# Shaping a minibinder for a MerR-type domain

Near the start of the target chain, a phenylalanine presents its ring from a loop, at one end of a site that also includes serines and acidic side chains. The target is an HTH merR-type domain-containing protein from Cyanophyceae, and the binder has 64 residues, with two helices facing the site. All structures here are predicted, and every effect on binding is judged from those models rather than measured.

Target sequence: MEKQFFTSKQAAQMTGCTLRQLQYWREKEVIVPTINGTGTGRSVYYSRSEVMELAVMEYCLKVGLNFEAAAATVKRLKDEGLILTNDEKAPRRFMLCWDGIKGRLTFMEFELKKAIALLEKGKAIIPVWLDEIYQGLSLKV

Starting binder: MTKRRKRELRRLIYEGYKAAERRLYLEAIEAGSEEAVAEEFREAHRESMRAIRAVDDAEDDDDD

Here is the predicted structure of the unmutated complex.
């Protein structure tokens, strides 16, 4: 039987987040679980898809993104429906890539030739490989 | 299909999946068991993934 809903404690344990982070991200509306009770003190539950959102957020922070950049990355994946694209048969892989014109990291689909060219110039690349992030959740259960 | 339309369709599919998660949660609570809706959860996920892959595989247009 595959579990479908997770308390905040379970979600934090699976993703490596803290309960304080989960609360803060709800307050900032970065990741707001669909099942959040009635405001009467009932438990908040994260779905499997929302645990994946948490995992992406945690990964982004762990690799050094500040809160705003990590939140923007998660928002982009959510708004474009990409969170569900963690299928190992046809994985969707992305990167944050230094854009010298904009002077910041920008989100795009992973492209090996561009990544290599930037690394050869010593520029920042942060892979966001949804299949790898998803597999990390399985190992933590 | 344009890249913009693909993004919009994928977003709508995810929003629909999230709505299905909420509905199935409520059904599980009424039944007193997640097991009672487990197959419906798996089907909703499979359907959403199938739809996402179909959007991704659609032929790209030049007018983006």
């Amino acid at each position: 039987m595959e579990k479908q809903f997770f308390t905040s404690k379970q979600a934090a344990q699976m993703t490596g987040c803290t309960l304080r982070q989960l609360q803060y991200w709800r307050e900032k509306e970065v990741i707001v679980p669909t099942i959040n009770g009635t405001g009467t003190g009932r438990s908040v539950y994260y779905s499997r898809s929302e645990v994946m959102e948490l995992a992406v957020m945690e990964y982004c922070l762990k690799v050094g993104l500040n809160f705003e950049a990590a939140a923007a990355t998660v928002k982009r994946l959510k708004d474009e429906g990409l969170i569900l694209t963690n299928d190992e048969k046809a994985p969707r892989r992305f990167m944050l890539c230094w854009d010298g014109i904009k002077g910041r990291l920008t989100f795009m689909e992973f492209e090996l030739k561009k990544a290599i060219a930037l690394l050869e110039k010593g520029k920042a690349i942060i892979p966001v490989w949804l299949d790898e992030i998803y597999q990390g959740l399985s190992l933590k259960v | 299909m344009t890249k913009r339309r693909k993004r919009e369709l994928r977003r709508l599919i995810y929003e629909g999946y999230k709505a299905a998660e909420r509905r199935l949660y409520l059904e599980a609570i009424e039944a007193g068991s997640e097991e009672a809706v487990a197959e419906e959860f798996r089907e909703a996920h499979r359907e959403s993934m199938r739809a996402i892959r179909a959007v991704d595989d659609a032929e790209d247009d030049d007018d983006d």

Each round alters the best design so far and is compared with it.

## The charged and polar contacts

Round 1 puts tyrosine in place of Lys18, a residue on the binder's first helix that forms salt bridges with the target's Glu50 and Glu53. The variant is predicted to underperform the starting design. It has no reliable docked position, probably because a neutral ring cannot supply the positive charge these glutamates favor.

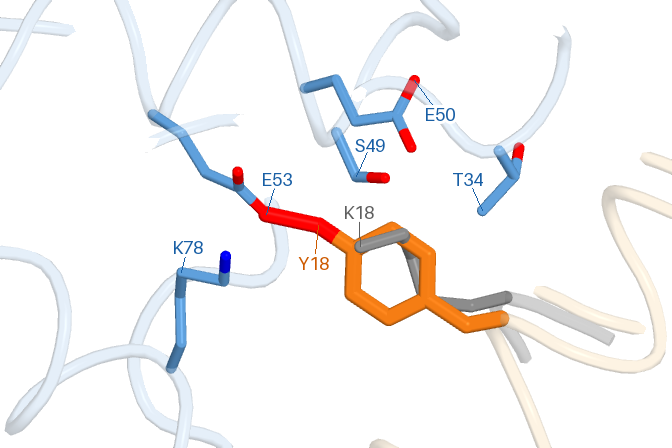
Tyrosine in place of Lys18 near the target's Glu50 and Glu53, with the old side chain gray, the new one orange and target residues blue. In every panel, a dashed line is a polar contact in that particular model; a bond that most other predictions lack is treated as absent in the text.

Round 2 tries valine in place of Asp56, on the second helix, where the aspartate pairs with the target's Arg92. In the models, this variant seems to bind far less strongly, and its placement is uncertain. Valine cannot form a salt bridge, which suggests that this pairing helps secure the end of the interface.

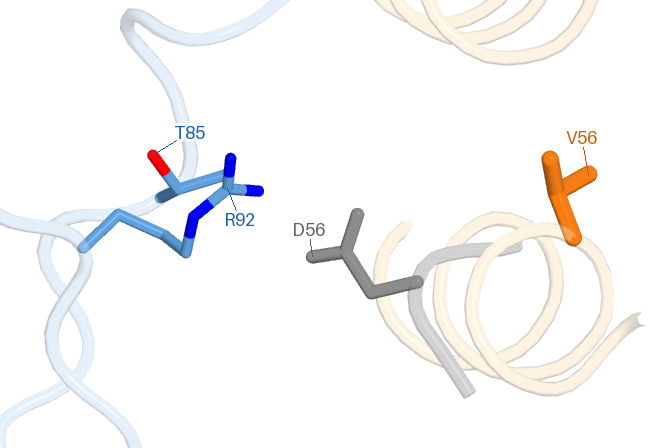
Valine in place of Asp56, laid onto the earlier pose, near the target's Thr85 and Arg92.

Round 3 combines leucine in place of Arg11 with arginine in place of Glu21. Arg11 rests against the target's Asp79 and Glu80, while Glu21 hydrogen-bonds to the target's Ser47 and Ser49. The expected effect on affinity is severely detrimental, and no convincing complex emerges. Removing a positive charge beside acids could hurt, as could replacing a hydrogen-bond acceptor with a bulky donor, but this round cannot separate them.

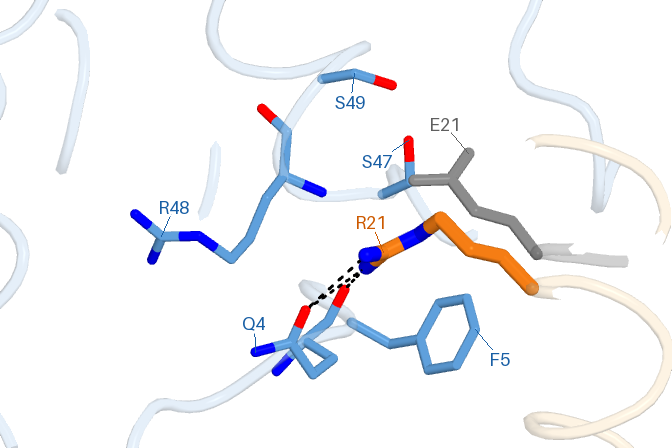
Arginine in place of Glu21 near the target's Ser47, Arg48 and Ser49.

Round 4 tests leucine in place of Glu21 alone. Besides bonding to the serines, this glutamate lies near the like charge of the target's Glu50. The variant is modelled to bind much more loosely, with no dependable pose. Leucine removes the possible repulsion, but the lost hydrogen bonds apparently matter more.

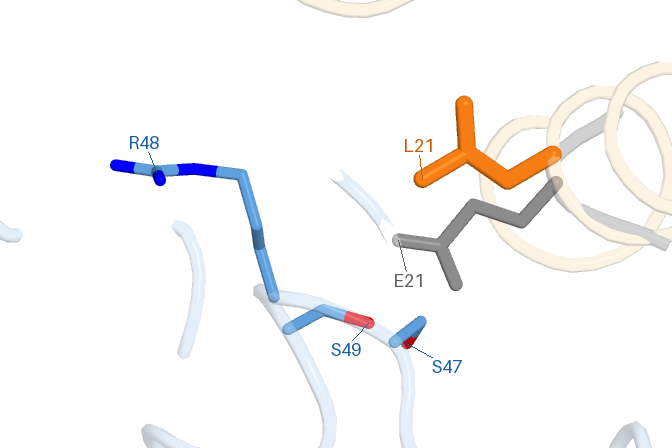
Leucine in place of Glu21, laid onto the earlier pose, near the target's Ser47 and Ser49.

Round 5 places phenylalanine in place of Lys18, the partner of the target's Glu50 and Glu53. The computed result is much weaker binding, again without a trustworthy pose. As with tyrosine, the likely problem is an uncharged ring facing acidic groups.

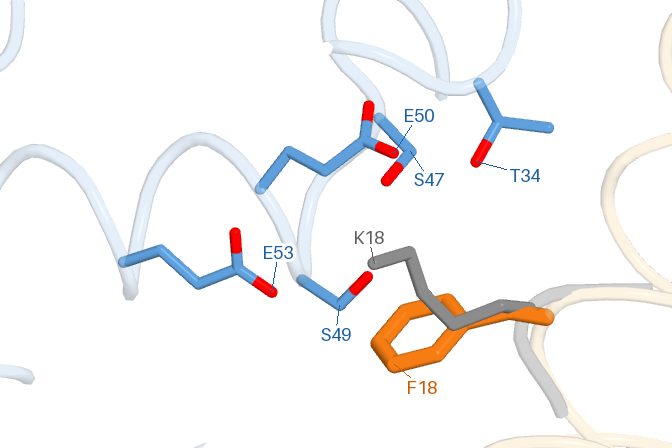
Phenylalanine in place of Lys18, laid onto the earlier pose, near the target's Glu50 and Glu53.

## Along the first helix

Round 6 introduces phenylalanine in place of Tyr25, whose ring lies against the target's Phe5, Ile35 and Tyr45. Predicted affinity goes up, and this becomes the best design so far. The new ring keeps the same neighbors, and the binder's Arg10 gains packing against the target's Glu80. The tyrosine hydroxyl had no evident partner, so shedding it plausibly suits this largely nonpolar patch.

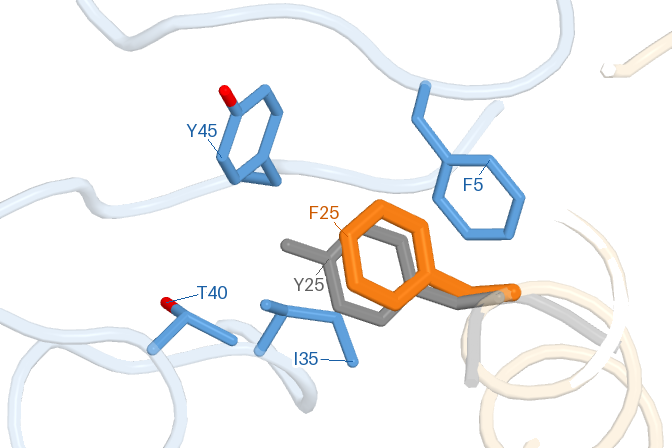
Phenylalanine in place of Tyr25 among the target's Phe5, Ile35 and Tyr45.

Round 7 pairs threonine in place of Tyr14 with methionine in place of Arg22. Tyr14 hydrogen-bonds to the target's Glu53 and nestles among its Ser49, Lys78, Gly81, Ile83 and Leu84, while Arg22 touches the target's Thr34. The variant is predicted to fall far short of the best design so far and cannot be docked with confidence. Threonine is probably too small to fill the tyrosine's space, although methionine may share the blame.

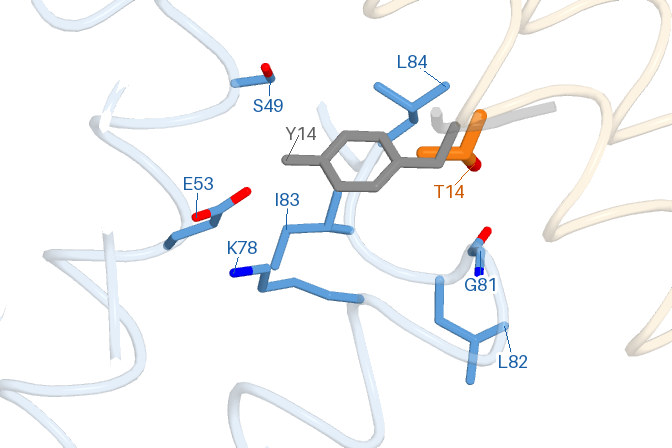
Threonine in place of Tyr14 near the target's Glu53, Lys78, Ile83 and Leu84.

Round 8 uses glutamate in place of Lys18 and leucine in place of Glu34. Lys18 still pairs with the target's Glu50 and Glu53, and Glu34, on the second helix, hydrogen-bonds to the backbone of the target's Gln4. Modelled binding appears far weaker, and the pose is unresolved. An acid facing other acids should be repelled, in keeping with the earlier substitutions at 18, but leucine also forfeits a hydrogen bond.

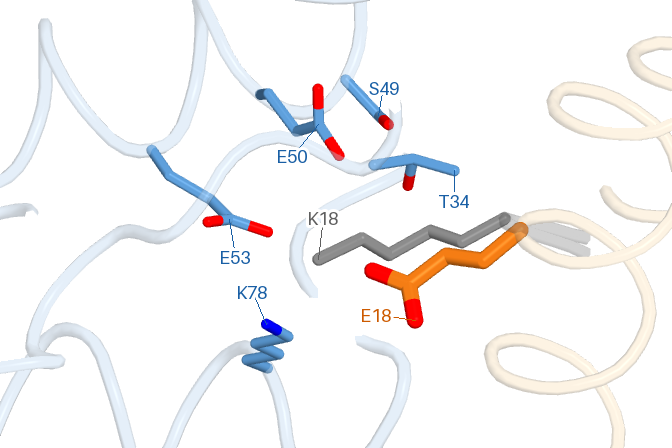
Glutamate in place of Lys18 near the target's Glu50, Glu53 and Lys78.

Round 9 brings glutamate in place of Ile29 and proline in place of Glu59, in a binder loop. Neither original residue makes lasting contact with the target. The expected effect on affinity is beneficial, so both are carried forward. Glu29 forms a salt bridge with the target's Arg42, while Pro59 stays out of contact. The bridge is a plausible explanation, though neither substitution is tested alone.

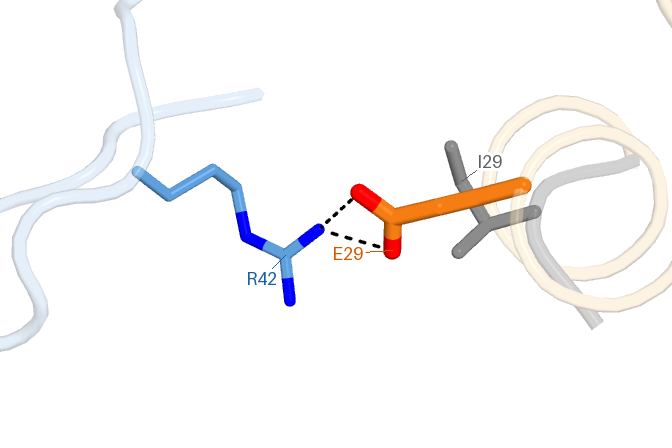
Glutamate in place of Ile29 beside the target's Arg42.

## The target's N-terminal loop and neighboring serines

Round 10 joins threonine in place of Glu21 with tyrosine in place of Phe41. Glu21 bonds to the target's Ser47 and Ser49, and Phe41 lies against the target's Gln4, Phe5 and Arg48. This binder is predicted to hold the target much more loosely, and it finds no credible pose. Threonine may be too short to reach the serines, but this round alone cannot assign the loss.

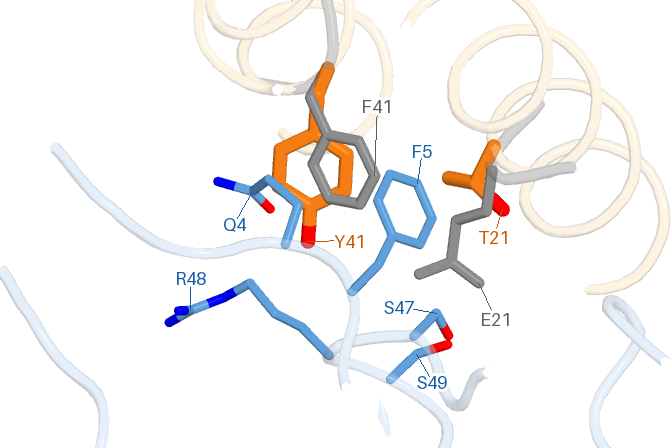
Tyrosine in place of Phe41 and threonine in place of Glu21, laid onto the earlier pose, near the target's Gln4, Phe5, Ser47, Arg48 and Ser49.

Round 11 sets tyrosine in place of Arg7, which touches the target's Glu80, and methionine in place of Glu34. That glutamate forms a salt bridge with the target's Lys3, bonds to its Gln4 backbone and contacts its Phe5. Computed binding is weaker. Tyr7 still touches Glu80, but Met34 retains only the Phe5 contact. The binder's Arg11 gains a salt bridge to the target's Asp79, while the binder's Arg10 loses its hydrogen bond to the Glu80 backbone. The missing polar contacts at 34 are a likely cost, though Tyr7 may contribute.

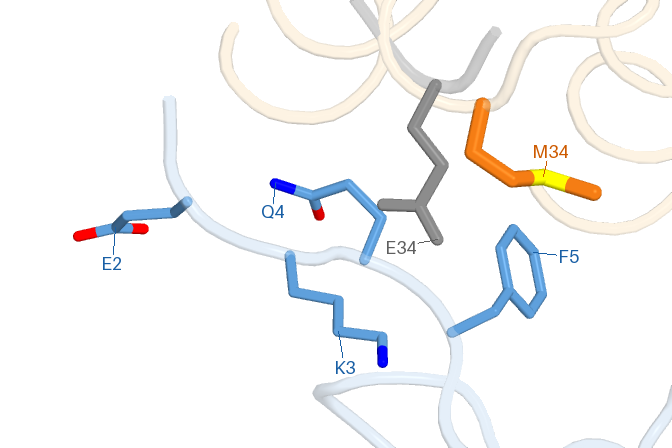
Methionine in place of Glu34 near the target's Lys3, Gln4 and Phe5.

Round 12 examines phenylalanine in place of Glu34 by itself, at the same junction with the target's Lys3, Gln4 and Phe5. Predicted affinity goes down. The ring touches Phe5 but makes neither the salt bridge nor the backbone hydrogen bond, and the binder's Lys18 loses its bridge to the target's Glu53. Nonpolar packing seems a poor exchange for what glutamate provides here.

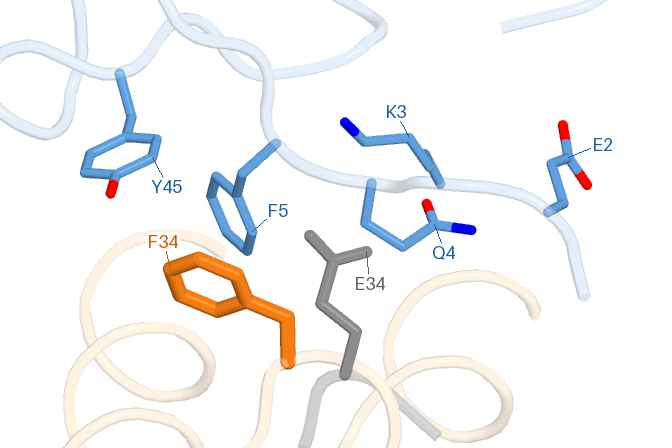
Phenylalanine in place of Glu34 near the target's Lys3, Gln4 and Phe5.

Round 13 takes tyrosine in place of Phe41 alone, where the ring meets the target's Gln4, Phe5 and Arg48. The variant is predicted to outperform the best design so far, and replaces it. Tyr41 keeps that packing and adds a hydrogen bond to the Arg48 backbone. Unlike at position 25, a hydroxyl here finds a partner, which likely explains the gain. The result also points to Thr21 as the problem in round 10.

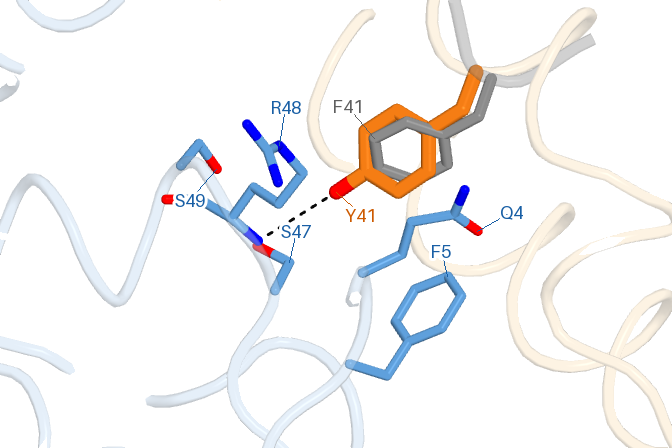
Tyrosine in place of Phe41 near the target's Gln4, Phe5 and Arg48.

Round 14 tries serine in place of Glu21, which bonds to the target's Ser47 and Ser49, including the Ser49 backbone. By prediction, this variant seems to bind far less strongly. Ser21 only grazes the target's Phe5, and the binder's Tyr41 loses its hold on the target's Arg48. Polarity alone appears insufficient: taken together, the variants at 21 suggest a need for both the reach and the carboxylate of glutamate.

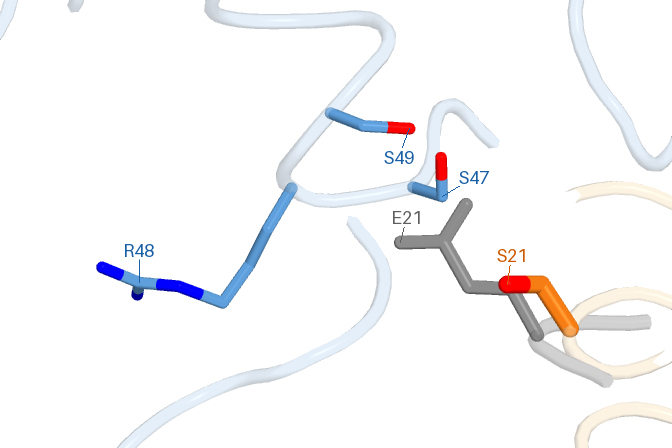
Serine in place of Glu21 near the target's Ser47, Arg48 and Ser49.

## The flanks of the interface

Round 15 combines isoleucine in place of Phe25 with leucine in place of Met49, on the second helix. Phe25 contacts the target's Phe5, Ile35, Arg42 and Tyr45, and Met49 contacts the target's Leu84 and Thr85. The predicted effect on affinity is favorable, and both substitutions are kept. Ile25 sits against the target's Phe5 and Ser47, while the binder's Arg22 and Leu26 take up contact with Ile35. Leu49 keeps the methionine's partners and also reaches the target's Asn86. The branched side chains may let the surfaces settle together better, but the credit cannot be divided.

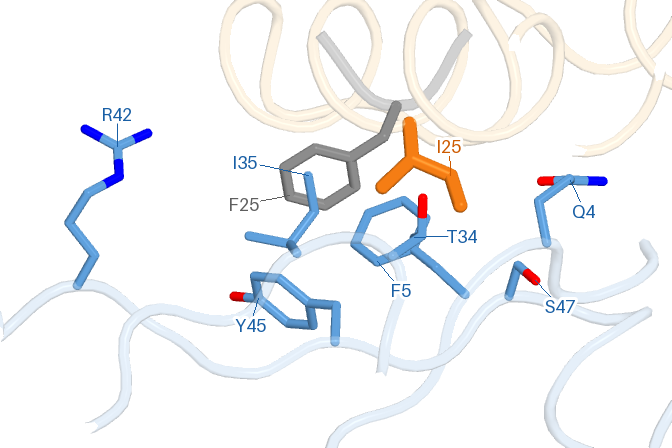
Isoleucine in place of Phe25 near the target's Phe5, Ile35, Tyr45 and Ser47.

Round 16 puts asparagine in place of Glu29 and glutamate in place of Arg53. By now Glu29 rests on the target's Tyr45 rather than pairing with its Arg42, and Arg53 just brushes the target's Asn86. The variant is expected to bind much more loosely. Asn29 shifts to the target's Ile35, Glu53 of the binder has no stable contact, and the binder's Arg10 trades the target's Gly81 and Leu82 for a salt bridge with its Glu80. These modest changes do not readily explain so large a loss.

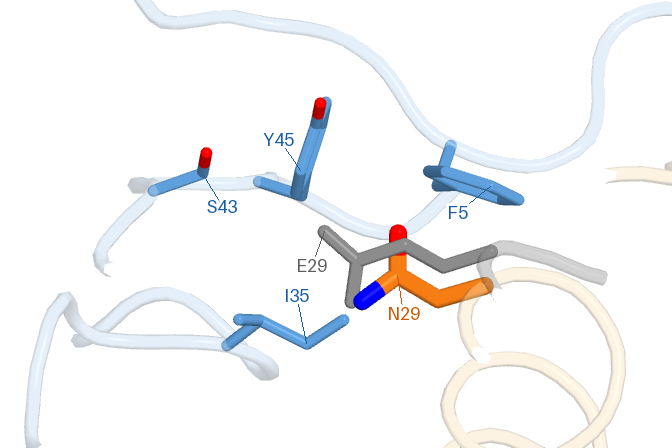
Asparagine in place of Glu29 near the target's Ile35 and Tyr45.

Round 17 makes two conservative substitutions, lysine in place of Arg10 and aspartate in place of Glu34. Arg10 bonds to the backbone of the target's Glu80 and lies on its Gly81 and Leu82, while Glu34 engages the target's Lys3, Gln4 and Phe5. The calculation gives weaker binding. Lys10 merely touches Glu80, and Asp34 contacts Gln4 and Phe5 without the salt bridge or backbone hydrogen bond. Both charges are preserved, so side-chain length and shape probably matter, at one position or both.

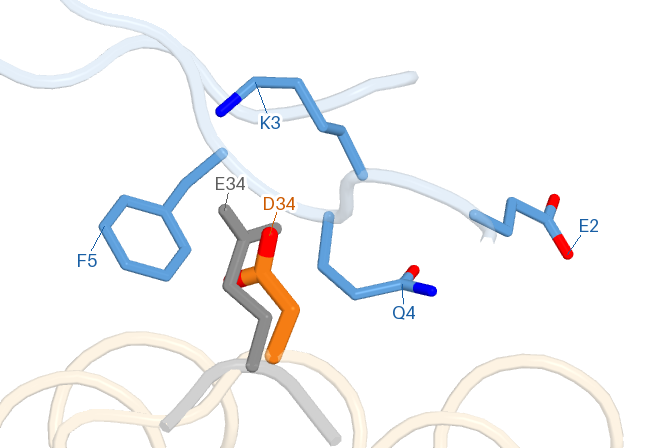
Aspartate in place of Glu34 near the target's Lys3, Gln4 and Phe5.

## The interface as a whole

The best design overall comes from round 15 and differs from the start by Ile25, Glu29, Tyr41, Leu49 and Pro59. Its complex is modelled with confidence, and it is predicted to bind far better than the starting binder.

Final binder: MTKRRKRELRRLIYEGYKAAERRLILEAEEAGSEEAVAEEYREAHRESLRAIRAVDDAPDDDDD

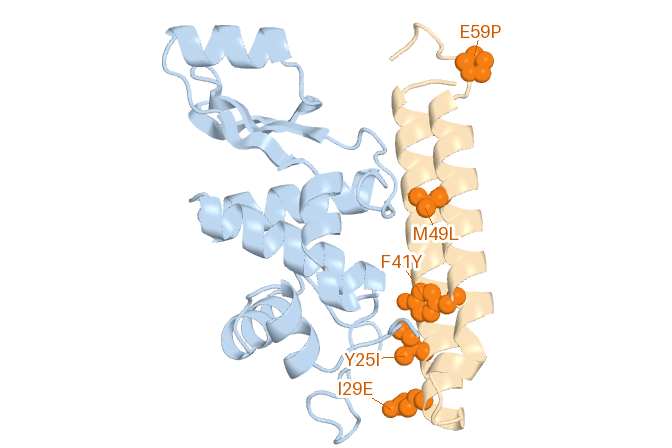
The final complex, with the target pale blue, the binder pale orange and the side chains that differ from the start as orange spheres.

The predictions favor a polar core on the binder's first helix: glutamate at 21 for the target's Ser47 and Ser49, and lysine at 18 for its Glu50 and Glu53. On the second helix, they favor glutamate at 34 for the target's Lys3 and Gln4 backbone, and aspartate at 56 for its Arg92. Tyr14 and Arg10 of the binder also look worth keeping, although they were changed only alongside other residues.

Around these anchors, the models prefer a nonpolar side chain at 25 against the target's Phe5, and tyrosine at 41, where the hydroxyl can reach the target's backbone. Leucine at 49 and glutamate at 29 belong to favored combinations, with their individual value less certain. What the predictions advise against is trading a well-paired charge for a nonpolar or aromatic group, placing an acid opposite the target's glutamates, or shortening a side chain that needs its full length to reach a partner.